The target was an HTH arsR-type domain-containing protein from Lactobacillaceae: MIMKTEMIDELEQIFKLLGNRTRLKIITLLREHTYNVKELVAALEMEQSAVSHQLKLLREAQLVQTTKRGRTVYYYLADSHILILLDNALIHMDHVRRHEECHD

The starting binder was a nanobody, numbered sequentially rather than by an antibody scheme: EVQLVESGGGVVQPGGSLRLSCAASGSISSENVMAWYRQAPGKQRELVALINSKGSAASADSVKGRFTISRVNAKDTVYLQMNSLRPEDTALYYCYMLNYSPSTLASYWGQGTLVTVSS

Predicted complex (target, then binder):
């Protein structure tokens, strides 16, 4: 695969967004179900404006999408590949730690 | 690791009540959210209600005014009081925890407890 300059910039943005504990909590919750802002506020113990800001960042990067049910906006993961990416990163870090232990 | 054990499911007539319990054990962090989800046959799992470690809660619109979630942190137990039950509430009810800590972020699921509402 050849990565063009604009793909590199978009990939950099995605990793910067994933490097935040609050956004990782949001993604973990959204893995399990769709959520509206009030539900996320309760789950995250954060102010609504802070949660809405995090959701805006995720939506602008197309990591989450929205759907409307009645008068309420719900958030969901745009693509499950973000979860696969995170899982692979964790598996890789575990392999690195095991290799270091095995070589001591 | 955290284990979640649900109880309190059963068969009840429309308009009746049930109280579900979920006991958590293991490495429970001071910051967490506990929730009830349900899955009816042929449907996707849906959120019923959630409650954080400070007692702040949210319920799905479909159950507002009928179901109340509560928790007792000293017992690491969450409850779901279900009133005015309807046949559409028939489902397998699951306990869920999202555990936060400085070193972990992990989700845990119980095995579920069956609630059947039928006349």
């Amino acid at each position: 695969m050849i990565m063009k300059t604009e793909m590199i910039d978009e990939l950099e943005q995605i990793f910067k967004l994933l490097g935040n504990r609050t956004r990782l909590k949001i993604i973990t919750l959204l893995r399990e179900h769709t959520y509206n802002v009030k539900e996320l506020v309760a789950a995250l113990e954060m102010e609504q404006s802070a949660v809405s800001h995090q959701l805006k960042l995720l939506r602008e990067a197309q990591l989450v999408q929205t759907t409307k049910r009645g008068r309420t906006v719900y958030y969901y993961l745009a693509d499950s590949h973000i979860l696969i990416l995170l899982d692979n990163a964790l598996i890789h870090m575990d392999h690195v730690r095991r290799h270091e232990e095995c070589h001591d | 690791e955290v284990q979640l054990v649900e109880s309190g499911g059963g068969v009840v007539q429309p308009g009746g009540s049930l109280r579900l319990s979920c006991a958590a054990s293991g490495s429970i962090s001071s910051e967490n959210v506990m929730a009830w989800y349900r899955q009816a046959p042929g449907k996707q799992r849906e959120l019923v209600a959630l409650i954080n470690s400070k007692g702040s809660a949210a319920s799905a619109d479909s159950v507002k005014g009928r179901f109340t979630i509560s928790r007792v942190n000293a017992k690491d137990t969450v409850y779901l009081q279900m009133n005015s039950l309807r046949p559409e509430d028939t489902a397998l009810y699951y306990c869920y925890m999202l555990n936060y800590s400085p070193s972990t972020l992990a989700s845990y699921w119980g095995q579920g407890t069956l609630v059947t509402v039928s006349s």

Nothing was measured in a laboratory: every structure was predicted, and every effect was judged by computation.

The first step changed the binder's Tyr100 to Asp, in CDR3, and gave a predicted gain. Tyrosine had rested against the target's Lys25 and formed a hydrogen bond with the backbone of its Ala43. Aspartate gave up that bond but stayed against Lys25 and formed salt bridges with the target's Arg21 and Lys25. An acid plausibly suited this basic patch, although contacts also shifted elsewhere, including a new salt bridge from binder Lys54 to target Glu45. This design became the template, the best so far and the basis for further changes.

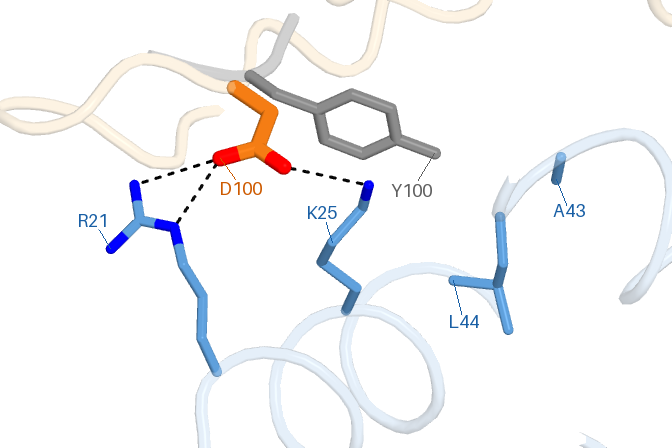
Tyr100 to Asp is shown with the old side chain in gray, the new one in orange, and target residues Arg21, Lys25, Ala43 and Leu44 in blue. Each close-up shows one of several predicted models, with close polar atoms joined by dashes; the description keeps to bonds found in a majority of the models.

Changing Lys54 to Arg, in the binder's CDR2, was computed to be highly unfavorable. Lysine had lain against the target's Glu45 and paired with its charge, whereas the arginine variant could not be placed on the target with confidence. Since the positive charge was preserved, the larger, flatter end of arginine may have been the difficulty. The template kept lysine.

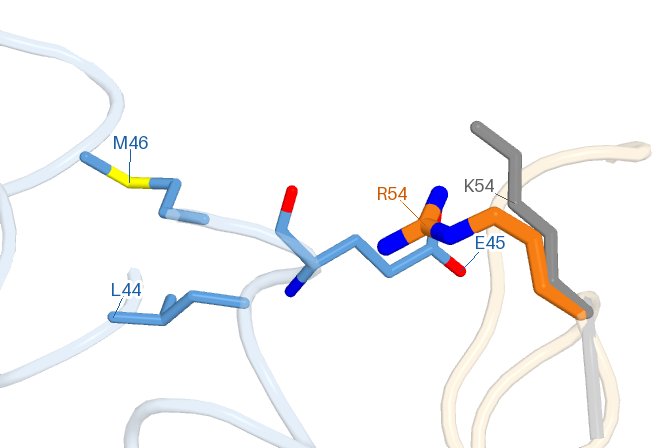
Lys54 to Arg is overlaid on the template's pose, beside target Leu44, Glu45 and Met46.

Next the binder's Asp100 was changed to Thr, and the design ranked lower than the template. Threonine still touched the target's Lys25 and made a backbone hydrogen bond with it, but the salt bridges to Arg21 and Lys25 were gone. A small neutral side chain may have offered too little in exchange, having neither a charge nor a broad surface for packing. Aspartate stayed.

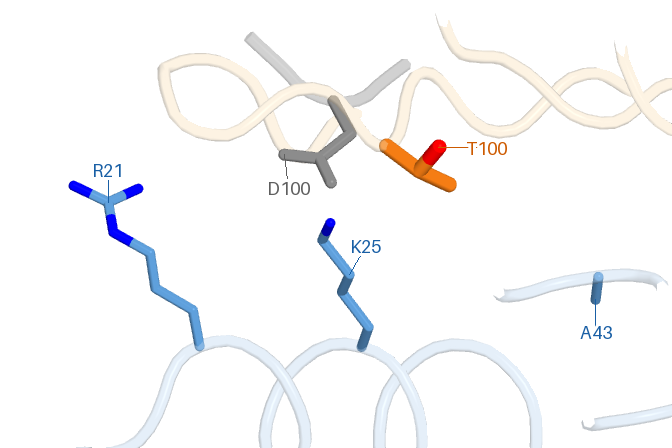
Asp100 to Thr is shown with target Arg21, Lys25 and Ala43.

With Leu50 changed to Val in CDR2, the binder scored above the template. Leucine had touched the target's Tyr35, Glu39, Ala42 and Ala43, while the shorter valine reached only Glu39 and Ala43. Elsewhere, the binder's framework residue Asp61 gained a hydrogen bond to target Tyr74. One reading is that a smaller hydrophobic group let the neighboring surfaces settle together better, even though it touched less of the target itself. Val50 joined Asp100 in the template.

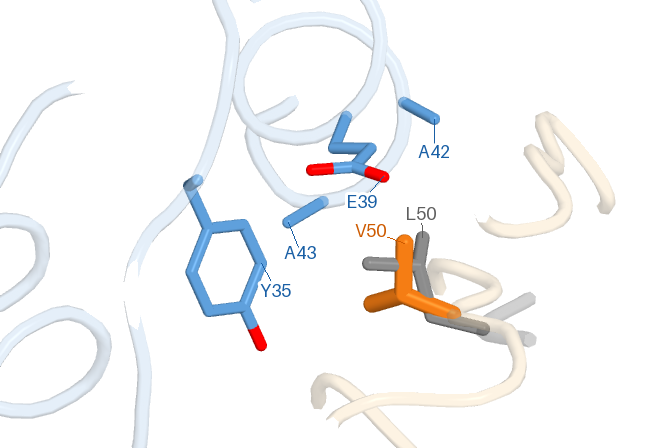
Leu50 to Val appears among target Tyr35, Glu39, Ala42 and Ala43.

The change of Leu98 to Phe, in the binder's CDR3, brought a large predicted loss and was dropped. Leucine had fitted against Lys25, Thr28 and Leu29 on a target helix. Phenylalanine no longer reached Leu29, and the binder also lost the contact of Val50 with target Ala43 and the backbone hydrogen bond of Thr104 with target Arg21. Both side chains are hydrophobic, so the likely problem was shape, with a rigid ring fitting poorly where a branched chain had sat.

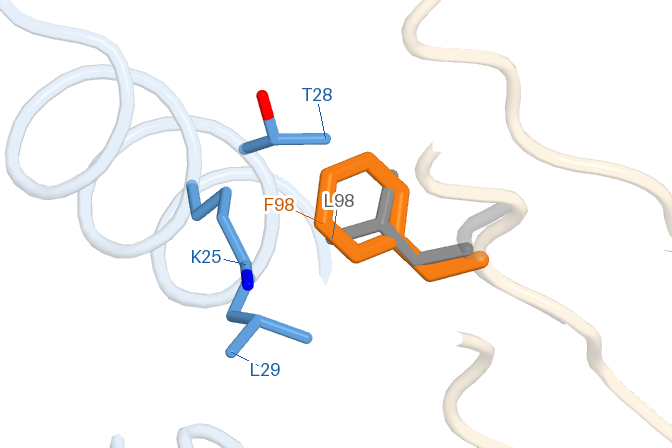
Leu98 to Phe is drawn against target Lys25, Thr28 and Leu29.

In CDR1, changing the binder's Glu31 to Thr was computed to be unfavorable. Glutamate had sat near the target's Glu45, so removing its charge might have been expected to relieve repulsion. Threonine, however, only grazed target Lys25, and binder Leu105 lost its contact with that lysine. These contacts did not clearly explain the result, and Glu31 was retained.

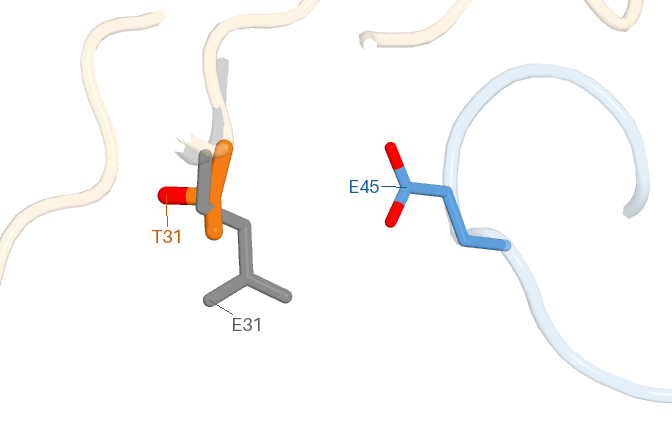
Glu31 to Thr is shown near target Glu45.

The following step changed the binder's Thr104 to Ile, in CDR3, and left the ranking about the same. Either residue made a backbone hydrogen bond to the target's Arg21. A bond made through the main chain can survive the exchange of a polar side chain for a hydrophobic one, which probably explained the tolerance. The template was left as it was.

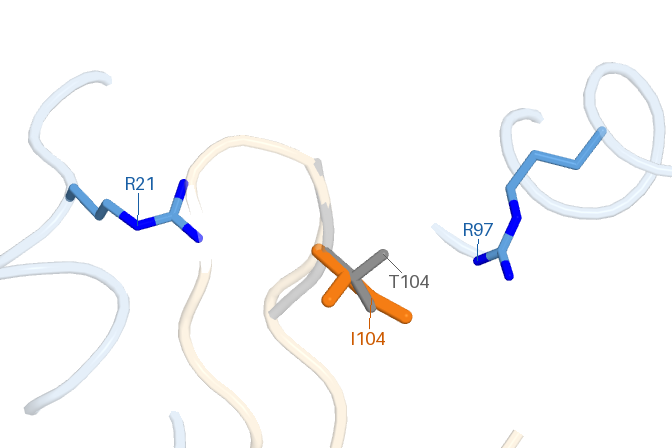
Thr104 to Ile appears with target Arg21 and Arg97.

A binder with Ser53 changed to Ala, in CDR2, scored about level with the template. Serine had formed a hydrogen bond with the target's Glu45, while alanine, which lacks a hydroxyl, made only marginal contact. The bond apparently contributed little, as can happen when water is able to serve as an alternative partner. Serine was kept.

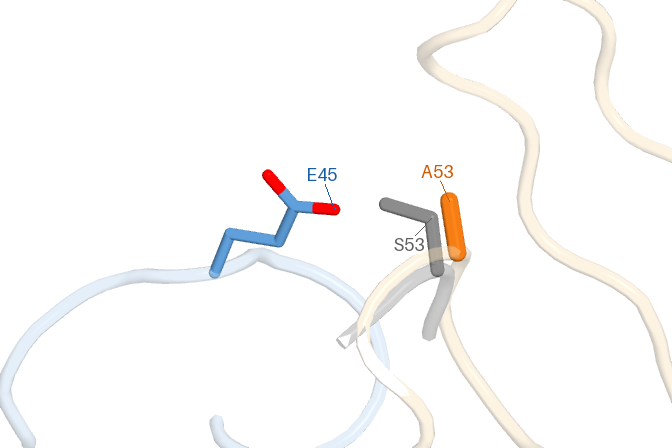
Ser53 to Ala is shown beside target Glu45.

Changing Val33 to Trp, in the nanobody's CDR1, produced what was expected to be a much weaker binder. Valine had nestled against the target's Ala43, and with tryptophan no reliable binding arrangement emerged. The bulky indole ring probably could not fit where a small side chain had already reached the target helix. The change was discarded.

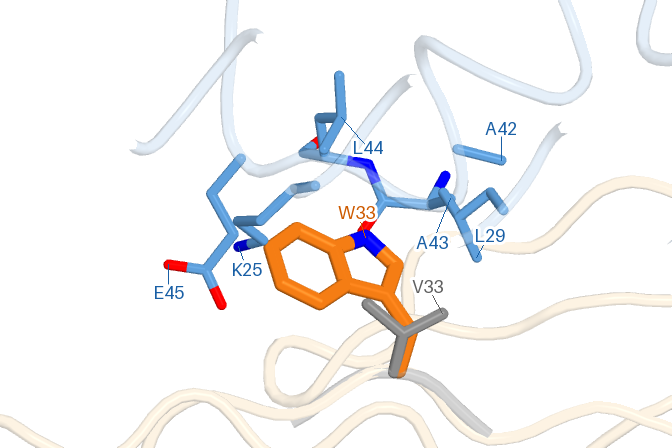
Val33 to Trp is overlaid on the template's pose, with target Lys25, Leu29 and Ala42 through Glu45.

When the binder's Asp100 was changed to Phe, there was no clear predicted gain or loss. The ring lay against target Lys25 without the salt bridges to Arg21 and Lys25, and binder Leu98 and Leu105 lost their contacts with Lys25 as well. A negative charge was therefore not essential here. Aromatic packing along the lysine may have compensated in a way threonine could not, but the contacts did not explain why phenylalanine matched aspartate when the similar tyrosine had ranked lower in an earlier background. Asp100 remained in the template.

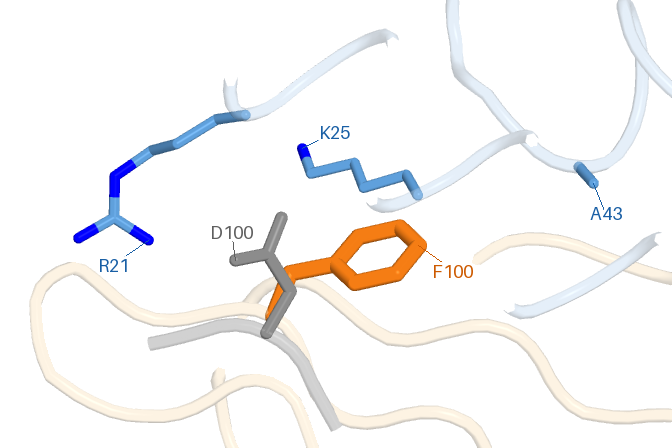
Asp100 to Phe is drawn with target Arg21, Lys25 and Ala43.

Further along CDR3, the change of Ser107 to Asp put the binder below the template. Serine had only brushed the target's Thr28, whereas aspartate placed a negative charge close to the target's Glu32. Repulsion between the acids was the likely cost, and a new contact between binder Asp100 and target Arg21 did not make up for it. The change was not carried forward.

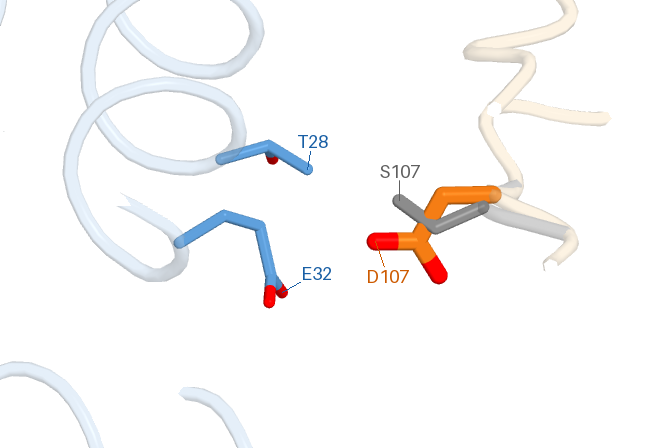
Ser107 to Asp appears beside target Thr28 and Glu32.

The next step changed the binder's Asn52 to His, in CDR2, and the design ranked far lower. Asparagine had made a hydrogen bond to the backbone of target Ala42 and had lain against Ala42 and Glu45. The histidine variant had no dependable predicted position on the target, which suggested that a ring was too bulky so close to the target's main chain. The template was unchanged.

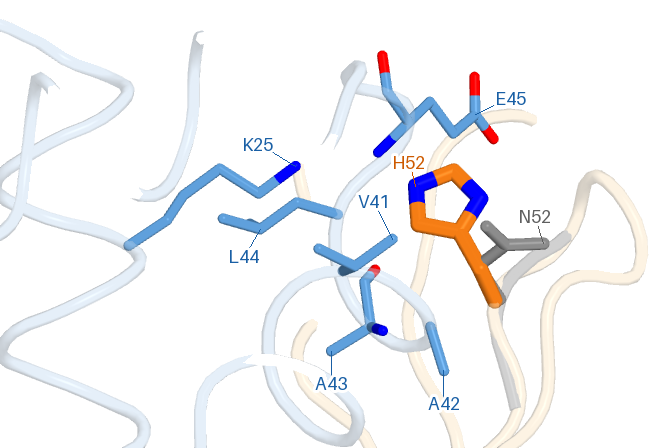
Asn52 to His is superimposed on the template's pose, with target Lys25 and Val41 through Glu45.

Changing the binder's Lys54 to Asn led to a large predicted loss. Asparagine is shorter and neutral, so it could not reproduce the salt bridge with target Glu45, and the modelled complex became uncertain. Taken with the arginine result, this suggested that the site favored lysine's particular combination of reach, slim shape and charge. Lysine again stayed.

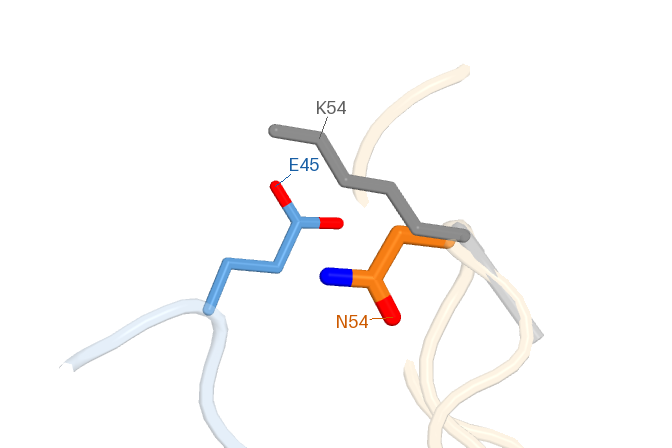
Lys54 to Asn is laid over the template's pose, next to target Glu45.

In CDR3, changing the binder's Ser101 to Leu was computed to be roughly neutral and was not adopted. The backbone hydrogen bond to the target's Arg21 persisted, and the larger side chain found no additional partner. As at binder position 104, the main chain seemed to do the work.

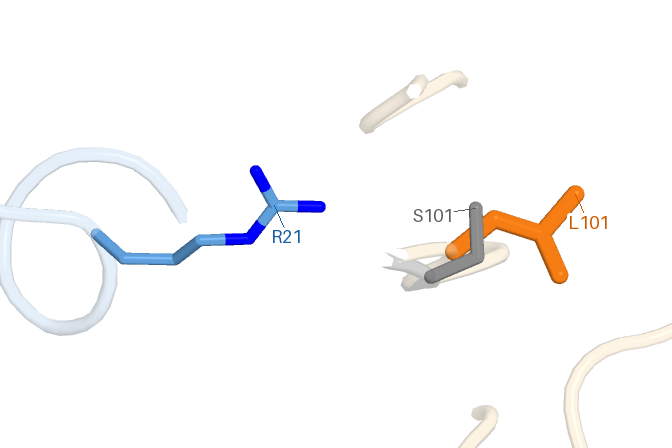
Ser101 to Leu is shown with target Arg21.

With Asn52 changed to Gly, the nanobody was expected to be a stronger binder. The contacts of asparagine gave way to a hydrogen bond directly between the backbones of Gly52 and target Ala42. The binder's Lys54 and Gly55 gained backbone hydrogen bonds to target Glu45, its Val50 reached target Tyr35, and its Glu31 no longer sat near the like charge of Glu45. Removing the side chain probably let CDR2 lie closer to the target, perhaps helped by the wider range of backbone angles open to glycine. Gly52 entered the template.

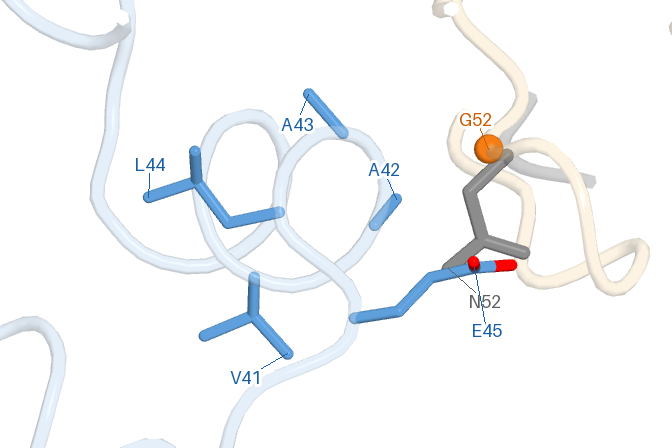
Asn52 to Gly is drawn alongside target Val41 through Glu45.

The binder's Gly52 was then changed to Ile, and this variant scored far below the template. Where glycine had bonded backbone to backbone with target Ala42, isoleucine left no trustworthy model of the complex. Its branched side chain presumably blocked that close approach, in keeping with the histidine result. Glycine was retained.

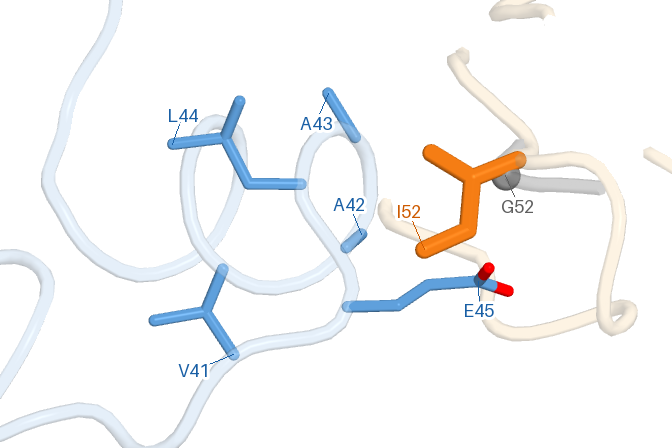
Gly52 to Ile is overlaid on the template's pose, with target Val41 through Glu45.

Changing the binder's Ser53 to Ala, this time beside Gly52, made little difference to the ranking. Alanine lost the side-chain hydrogen bond to target Glu45 but preserved the backbone one. The hydroxyl thus appeared dispensable in both versions of the loop, and the template kept serine.

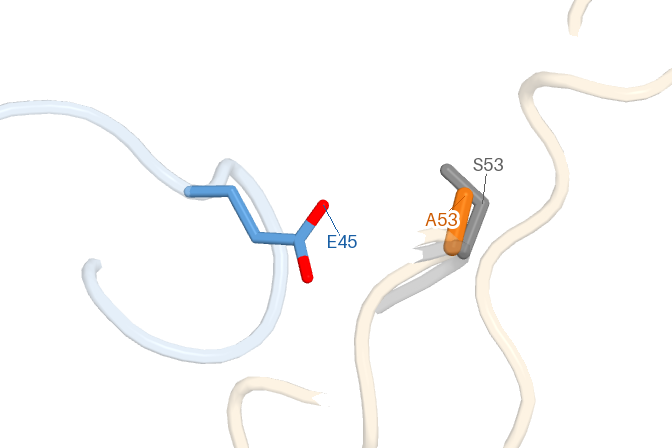
Ser53 to Ala, in the Gly52 template, is shown with target Glu45.

The best design overall carried Tyr100 to Asp, Leu50 to Val and Asn52 to Gly. It ranked far higher than the starting nanobody, and its interface was predicted with confidence. Its sequence was: EVQLVESGGGVVQPGGSLRLSCAASGSISSENVMAWYRQAPGKQRELVAVIGSKGSAASADSVKGRFTISRVNAKDTVYLQMNSLRPEDTALYYCYMLNDSPSTLASYWGQGTLVTVSS

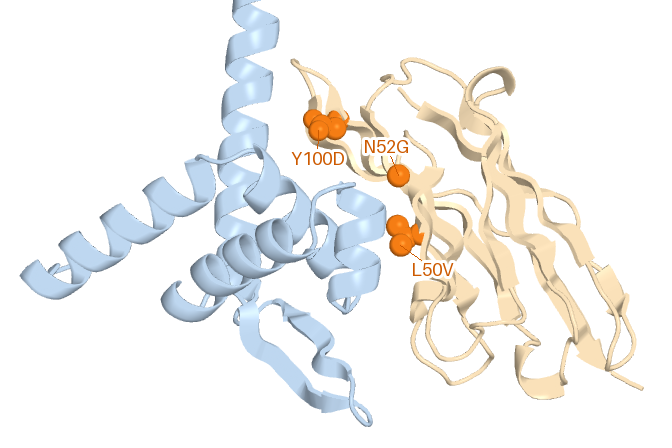
The whole final complex is shown with the target in pale blue, the binder in pale orange, and the side chains that differ from the start as orange spheres.

Taken together, the predictions favored a binder that brought a compact CDR2 close to the target's Ala42, Ala43 and Glu45. On the binder, that meant glycine at 52, valine rather than leucine at 50, and lysine at 54, supported by a small hydrophobic valine at 33 in CDR1. In CDR3 they favored leucine at 98 against the target's Lys25, Thr28 and Leu29, and aspartate at 100 facing its Arg21 and Lys25, although phenylalanine did about as well there. Binder positions 53, 101 and 104 tolerated the changes tried, probably because their backbone contacts mattered more than their side chains. The binder's framework residues Tyr37, Leu47 and Trp109 also lay against the target around Glu32, His33 and Tyr35, but their preferences were not tested.

The predictions disfavored added bulk at binder positions 33, 52 and 98, arginine or asparagine at 54, threonine at 31 or 100, and an acid at 107, where it faced the target's Glu32.